Target, UPF0250 protein H7Y16_07000 from Betaproteobacteria: MRCIRNSSKRSCVQERNGKPPEKEEPLATASLIDFPTAFPIKVMGRREGGFTKAVIEIVLRHAPDFAPGTIETRPSREGKYISLTATVNATSREQLDALYQELCDHPTVVMVL

Starting design, an 83-residue minibinder: MLDKEFKSVEEMLEALREFMEWLKRLIEEGDEDFAEYVKELKEFEEEMEKLKHNEERFEILRIRMYAVKKFYRKLKRRLRRRQ

Here is the predicted structure of the unmutated complex.
Amino acid sequence: MRCIRNSSKRSCVQERNGKPPEKEEPLATASLIDFPTAFPIKVMGRREGGFTKAVIEIVLRHAPDFAPGTIETRPSREGKYISLTATVNATSREQLDALYQELCDHPTVVMVL
Amino acid sequence: MLDKEFKSVEEMLEALREFMEWLKRLIEEGDEDFAEYVKELKEFEEEMEKLKHNEERFEILRIRMYAVKKFYRKLKRRLRRRQ
């Protein structure tokens, strides 16, 4: 009762699959944002449909210290679009990522910058 | 253009400029009101130019470019329905 060793190693490549040096992320540079920081976020949407209210509600969920009265509003030339600039006190990268994602995904929002 | 990871601010600027040129051609071809989009993106490009020598701002710009990528994807989906 002999277990046969497979001797058909011809197609077995002897590539080292050991623990290769973990490839560090190519320099996710250490130029980290110094938090907290004032972070202006520009949001564009159509003038109708509760856009401004939705943006304020989203910003307040992620940055409860935001003062809605400080939001800057700029209508487009024909009044079809509105650009809002909300300057938040950003406290972490995770906060900014979540805030940007929710703004980008909101149906009233056309563009976030 | 905007479907790749960016390794430098120069790559971001190049992609943003290509995106704006694409939008400008679409304005010429139809009744799309993309002129307002180009205006806002141009202001962002100018901001990025001022910051391109300030490498400590790279992560801020990556966050903002993520939002531009999402906008681009939404536009592509919308235009595909017209084709």

Nothing here was measured: the structures and the effects on binding were all computed.

The binder met the target with its second and third helices. Helix 2 lay across the target's strands, where binder Glu40 and Glu43 formed salt bridges with target Lys42 and Arg74, and binder Tyr37, Leu41 and Phe44 covered a largely nonpolar surface made of target Met44, Tyr81, Val110, Met111 and Leu113. Helix 3 ran from the target loop containing Ile33, along the target's helical residues from Arg93 to Asp105, to its final strand. Each mutant was made from, and compared with, the best design at that point, called the template.

The Arg64Lys mutant was predicted to bind more strongly than the starting design. Arginine at this helix 3 position had only grazed target Tyr100 and Leu113. Lysine packed against target Phe39 and Leu113 and hydrogen-bonded to Tyr100 and the backbones of Pro40 and Leu113. Its compact ammonium group probably fitted among these acceptors better than arginine's broad, flat guanidinium. This mutant became the template.

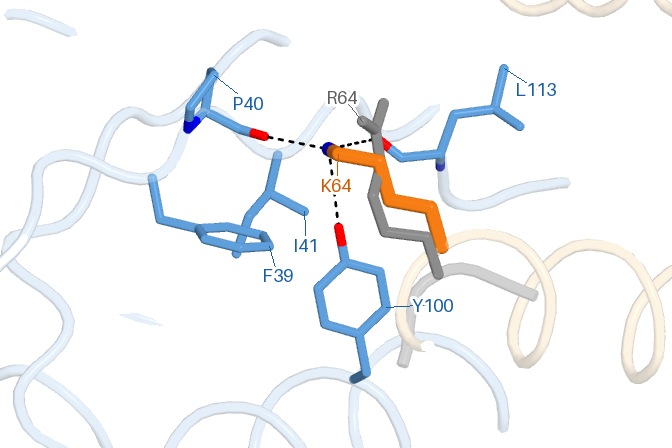
Arg64Lys, with the old side chain in gray, the new one in orange, and target Phe39, Pro40, Ile41, Tyr100 and Leu113 in blue. The close-ups each come from a single predicted structure, whose polar contacts are dashed; a bond that most other predictions lack is treated as absent in the text.

Introducing Glu14Arg left the predicted affinity about the same. This position lay in helix 1, and neither side chain made a lasting contact with the target, which likely explains why even a charge reversal went unnoticed. The template kept Glu14.

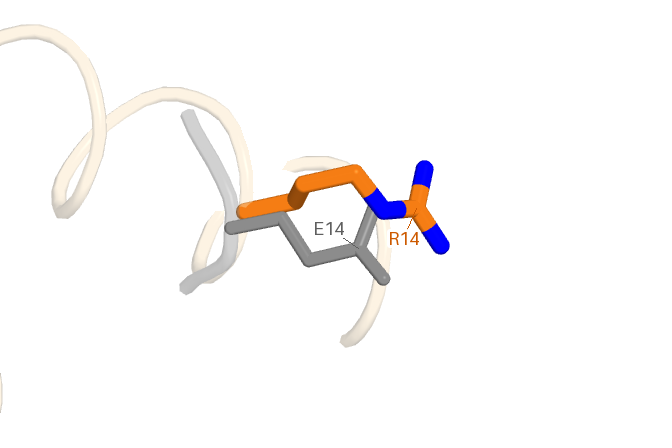
Glu14Arg, with no target residue near enough to be drawn.

With Phe71Asn, the binder was expected to hold the target less tightly. The phenylalanine, in helix 3, had rested on target Val110 and Met111. Asparagine still touched Met111 and added a hydrogen bond to the backbone of target Val112, but it lost Val110, and helix 2 lost contacts with target Tyr81. The new bond apparently did not repay the loss of a ring covering nonpolar surface. The mutation was dropped.

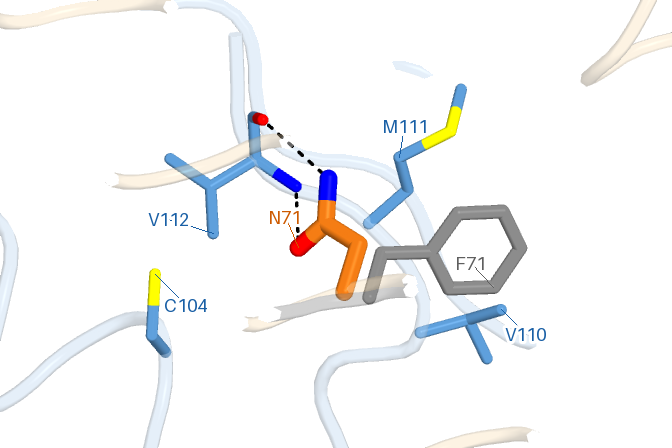
Phe71Asn beside target Cys104, Val110, Met111 and Val112.

For Glu36Gln, the prediction was essentially no effect on binding. Glutamate in helix 2 had leaned on target Ser76 and Tyr81, whereas glutamine only brushed these and their neighbors. Neither that packing nor the negative charge seemed to contribute much, and the template stayed as it was.

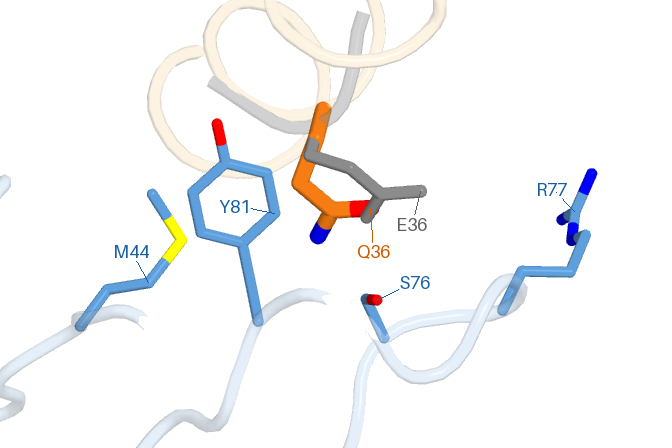
Glu36Gln with target Met44, Ser76, Arg77 and Tyr81.

Ile60Leu, compared with the template, gave roughly equivalent computed binding. Isoleucine in helix 3 had touched target Ile33 and Phe39, and leucine kept only Phe39. Other contacts appeared, including a hydrogen bond from binder Arg57 to target Thr37, so gains and losses may have balanced. Ile60 was retained.

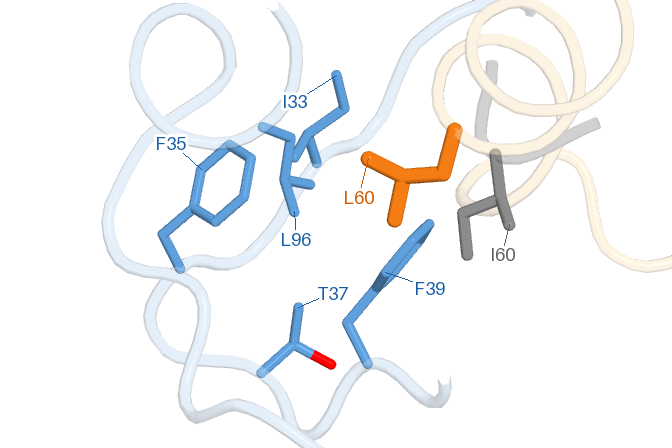
Ile60Leu among target Ile33, Phe35, Thr37, Phe39 and Leu96.

Introduced into the template, Val68Ile produced a predicted gain in binding. Valine in helix 3 had scarcely reached target Val112 and Leu113, while isoleucine settled against Leu113. Nearby, binder Lys64 gained packing with target Tyr100, and binder Tyr66 with target Gln101. Isoleucine is one carbon larger than valine and similarly branched, so it plausibly closed a small hydrophobic gap. The template now carried Arg64Lys/Val68Ile.

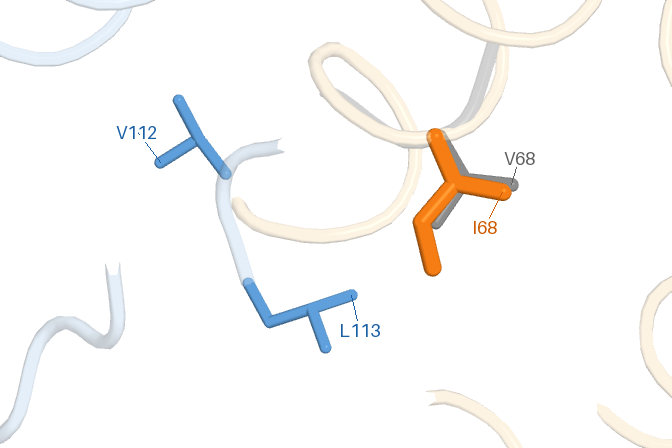
Val68Ile next to target Val112 and Leu113.

The Ala67Ser mutant was predicted to bind far more weakly than this new template. Alanine's methyl group, on helix 3, had nestled against target Tyr100 and Val112. Serine kept Val112 and hydrogen-bonded to its backbone, but lost Tyr100. Contacts that the template's Glu55, Glu56 and Glu59 made with the target loop at Leu32 and Asp34 also disappeared. A hydroxyl in this snug, nonpolar spot may have disturbed the seating of the whole helix. Alanine stayed.

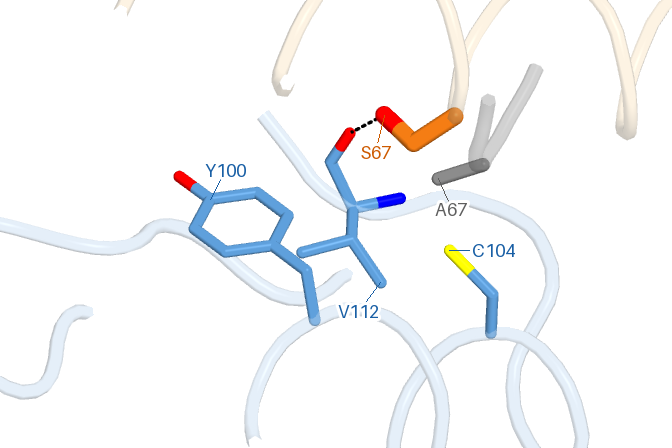
Ala67Ser with target Tyr100, Cys104 and Val112.

Introducing Lys70Leu decreased the computed affinity. Lysine in helix 3 had lain against target Cys104 and formed a salt bridge with Asp105. Leucine preserved the packing but could not pair with the aspartate, and binder Glu55 and Glu56 lost contacts with the target loop. The charged tip therefore seemed to matter, and Lys70 was kept.

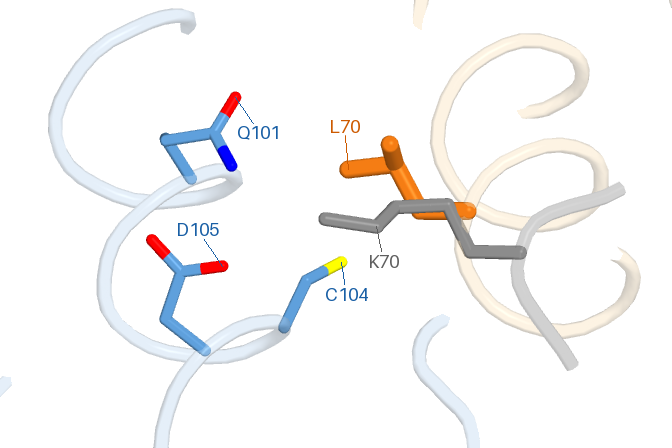
Lys70Leu near target Gln101, Cys104 and Asp105.

With Glu36Arg, the modelled binder held the target less tightly. Arginine touched target Ser76 and Tyr81 just as glutamate had, but its neighbors suffered: binder Asp33 lost its salt bridge to target Lys80, and binder Asp33 and Tyr37 lost their hydrogen bonds to target Tyr81. Since neutral glutamine had been tolerated, the likely trouble was added bulk or positive charge near target Arg77 and Lys80. The template was unchanged.

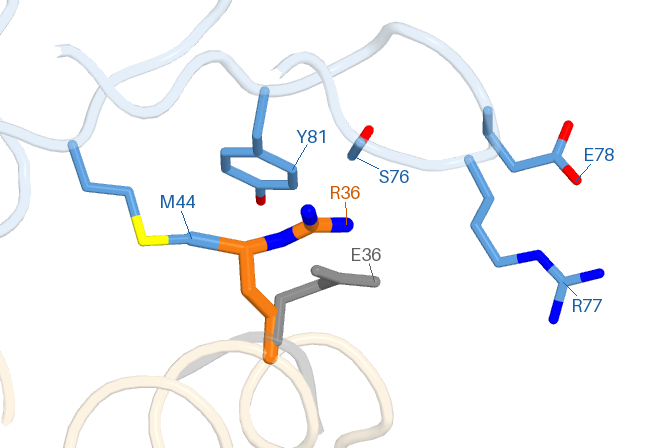
Glu36Arg with target Met44, Ser76, Arg77, Glu78 and Tyr81.

For Glu59Asp, the prediction was reduced binding. In the template, this helix 3 glutamate hydrogen-bonded to target Ser31 and the backbone of Leu32, packed along that loop through Ile33, and formed a salt bridge with target Arg93. Aspartate kept only the salt bridge and the Ile33 contact. With charge conserved, the loss pointed to reach, as the shorter side chain apparently could not serve both Arg93 and the loop. It was not carried forward.

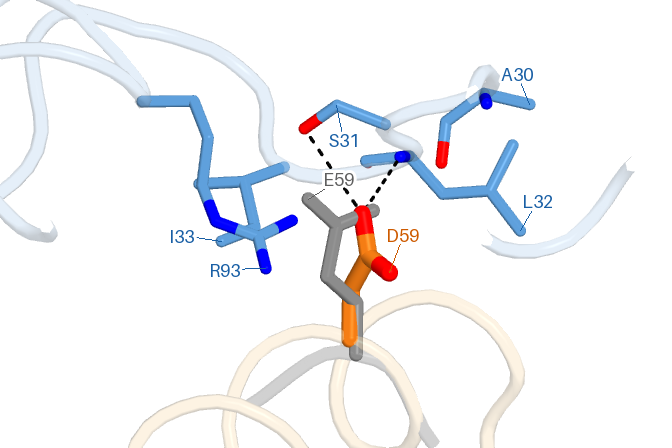
Glu59Asp beside target Ser31, Leu32, Ile33 and Arg93.

Ala67Asn gave much looser predicted binding than the template. Asparagine stayed against target Tyr100 but lost Val112, and on helix 2, binder Tyr37 and Glu40 lost their hydrogen bonds to target Tyr81 and Ser83. Together with the serine result, this suggested a site suited to a small nonpolar group, although size and polarity could not be separated because both replacements increased both. The template kept alanine.

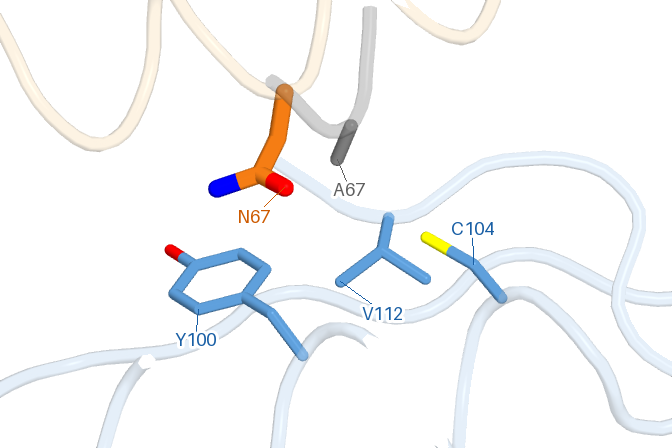
Ala67Asn with target Tyr100, Cys104 and Val112.

Placed in the template, Glu40Ser produced a loss in computed binding. From helix 2, glutamate had paired with target Lys42 and Arg74, hydrogen-bonded to Ser83 and rested on Met44 and Met111. Serine made only glancing contact with this surface, presumably being too short for the methionines and lacking the charge to complement the basic residues. The mutation was set aside.

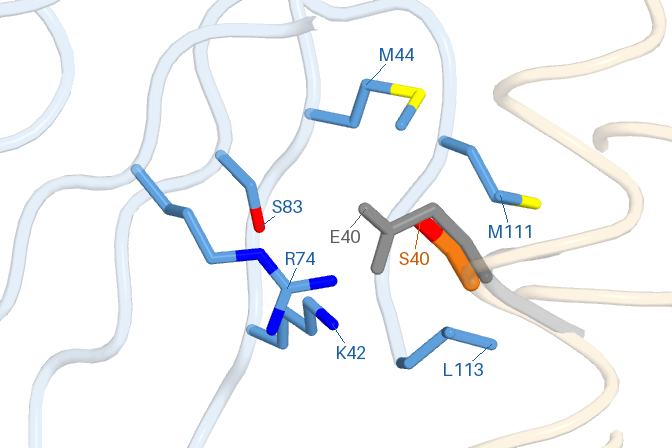
Glu40Ser facing target Lys42, Met44, Arg74, Ser83, Met111 and Leu113.

The Glu59Arg mutant was expected to show far weaker binding than the template. Arginine touched target Ala30 and Ile33, but gave up glutamate's hydrogen bonds to the loop and its salt bridge with target Arg93. Putting a positive charge near that arginine could explain why this mutant fell further than the aspartate, which had preserved the pairing. Glu59 remained.

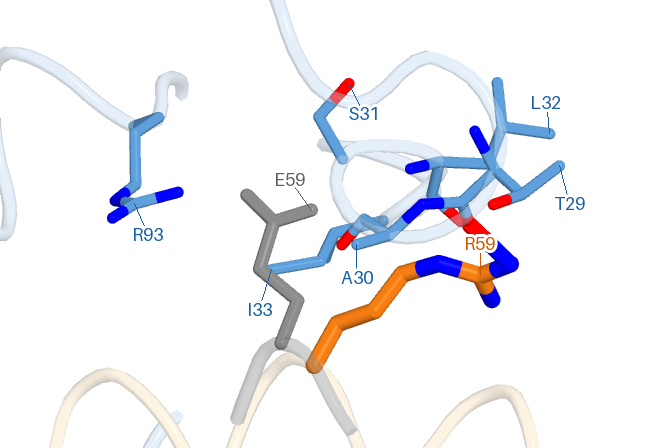
Glu59Arg with target Ala30, Ser31, Leu32, Ile33 and Arg93.

Introducing Lys64Arg, which restored the starting residue, greatly decreased the predicted affinity. Arginine packed only against target Leu113, losing lysine's contact with Phe39 and its hydrogen bonds to Tyr100 and the target backbone. The binder also lost contacts with the loop at target Leu32 and Asp34. Both side chains are positive, so the preference, now seen with Ile68 present too, probably reflected shape and hydrogen-bond geometry. Lysine stayed.

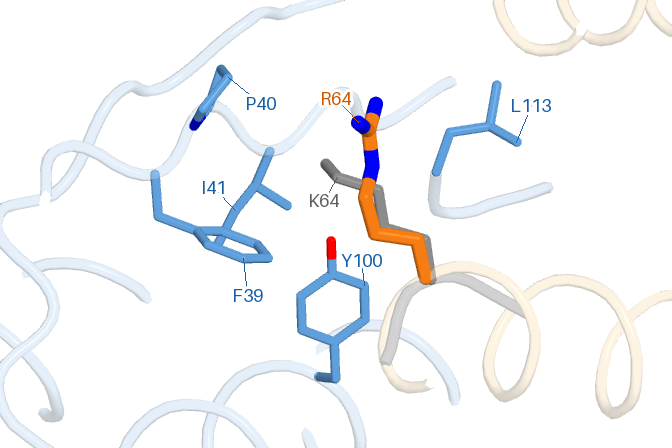
Lys64Arg among target Phe39, Pro40, Ile41, Tyr100 and Leu113.

With Glu59Leu, the binder was predicted to bind less well. Leucine still lay along target Ser31, Leu32 and Ile33, but its side chain could make neither glutamate's hydrogen bonds nor the salt bridge to target Arg93. Taken with aspartate and arginine, this implied that the position needed length and an acidic tip together. The template kept glutamate.

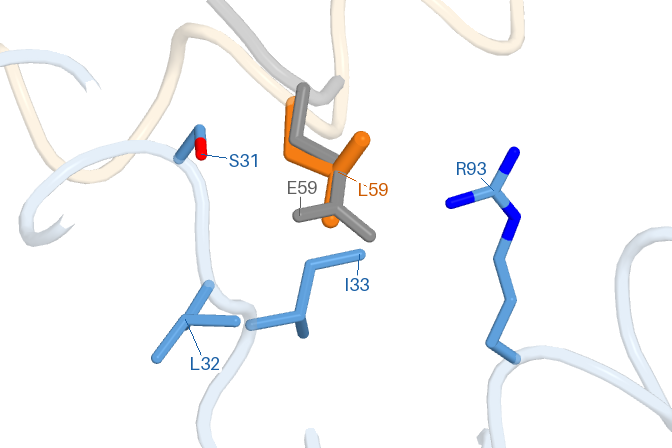
Glu59Leu beside target Ser31, Leu32, Ile33 and Arg93.

For Glu56Lys, the computed outcome was weaker binding. This helix 3 glutamate had sat close to the like charge of target Asp34, and lysine turned that into a salt bridge while packing against target Leu32 and Asp34. However, glutamate's contact with target Ile33 and its hydrogen bond to the Asp34 backbone were lost, as was the packing of binder Glu55 and Glu59 against Leu32. The original fit to the loop seemed worth more than the new charge pair, and the mutation was dropped.

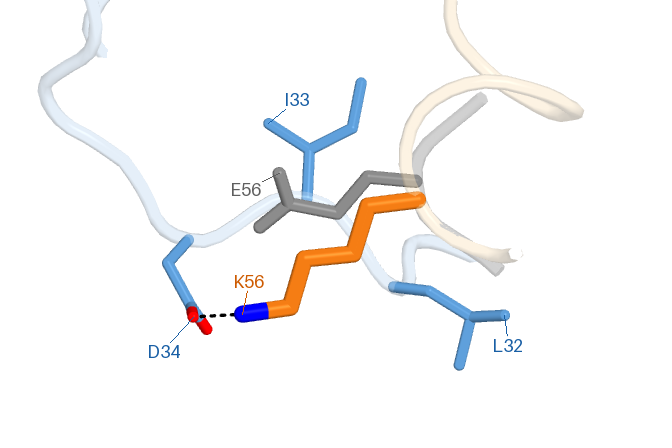
Glu56Lys with target Leu32, Ile33 and Asp34.

Glu47Asp gave predicted binding on a par with the template. Glutamate in helix 2 had only skimmed target Lys42, and aspartate made no persistent contact, so there was probably little to lose. The template stayed the same.

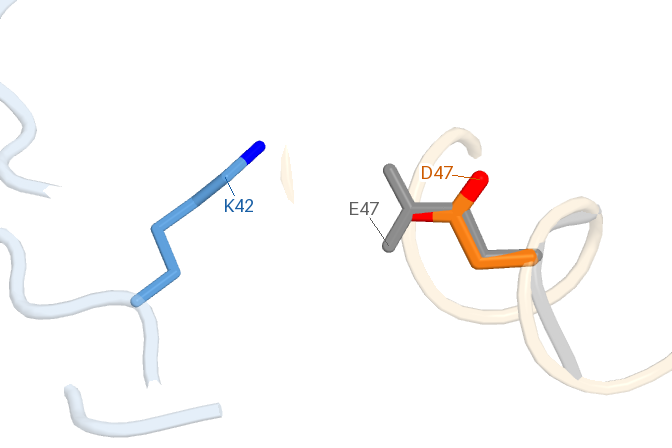
Glu47Asp near target Lys42.

Introduced into the template, Glu55Thr produced a loss in modelled binding. Glutamate in helix 3 had packed against target Leu32, whereas threonine merely grazed target Ala30. Neighboring binder Glu56 also let go of target Ile33 and the Asp34 backbone. A short, beta-branched side chain may have lacked the reach to hold the loop, or suited the helix less well. Glu55 was retained.

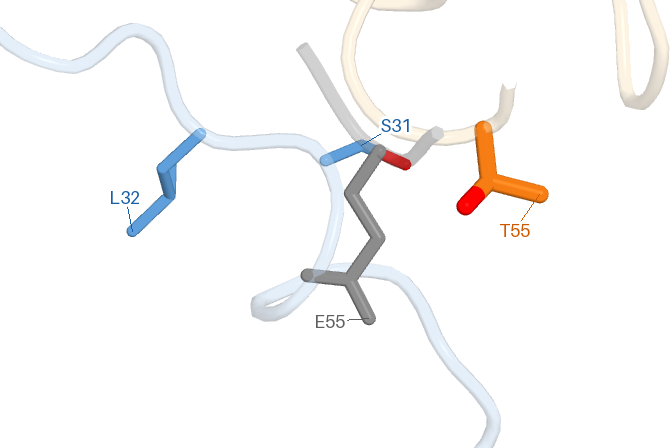
Glu55Thr next to target Ser31 and Leu32.

The Phe44Tyr mutant was predicted to bind much more weakly than the template. Phenylalanine in helix 2 had packed against target Leu113, which tyrosine hardly touched. Some new packing appeared elsewhere, but binder Tyr37 and Glu40 lost their hydrogen bonds to target Tyr81 and Ser83. The added hydroxyl perhaps found neither room nor a partner and displaced the helix, though the contacts alone did not explain so large a loss. Phenylalanine stayed.

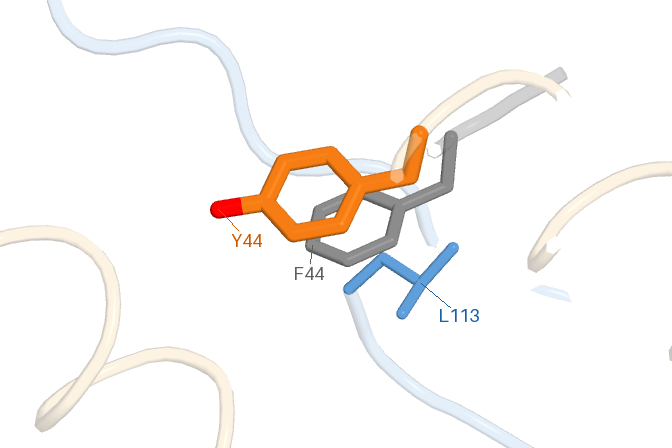
Phe44Tyr beside target Leu113.

The best design overall was Arg64Lys/Val68Ile. It was predicted to bind far better than the starting design, and its interface was modelled with confidence.

Final sequence: MLDKEFKSVEEMLEALREFMEWLKRLIEEGDEDFAEYVKELKEFEEEMEKLKHNEERFEILRIKMYAIKKFYRKLKRRLRRRQ

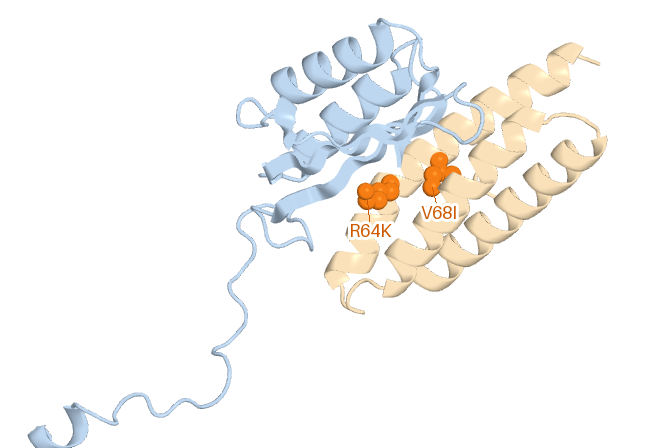
The final complex, with the target in pale blue, the binder in pale orange, and the side chains changed by Arg64Lys/Val68Ile as orange spheres.

The predictions favored, above all, a close fit around target Tyr100, Val112 and Leu113. On the binder, that meant lysine at 64 to reach Tyr100 and the target backbone, a small nonpolar alanine at 67, isoleucine at 68, and phenylalanines at 44 and 71 over the final strand. Around this center, they favored binder Glu40 facing target Lys42 and Arg74, binder Lys70 facing target Asp105, and glutamates at binder positions 55, 56 and 59 along the target's Ser31 to Asp34 loop, with Glu59 also reaching target Arg93.

Binder positions 14, 47 and 60 tolerated the replacements tried, and 36 accepted glutamine. The predictions disfavored positive charge at 36, 56 or 59, shorter side chains at 40, 55 or 59, leucine in place of the salt-bridging residues at 59 and 70, and polar groups at 44, 67 or 71. Near the center, even changes that looked conservative, such as Lys64Arg, Ala67Ser and Phe44Tyr, carried large predicted costs.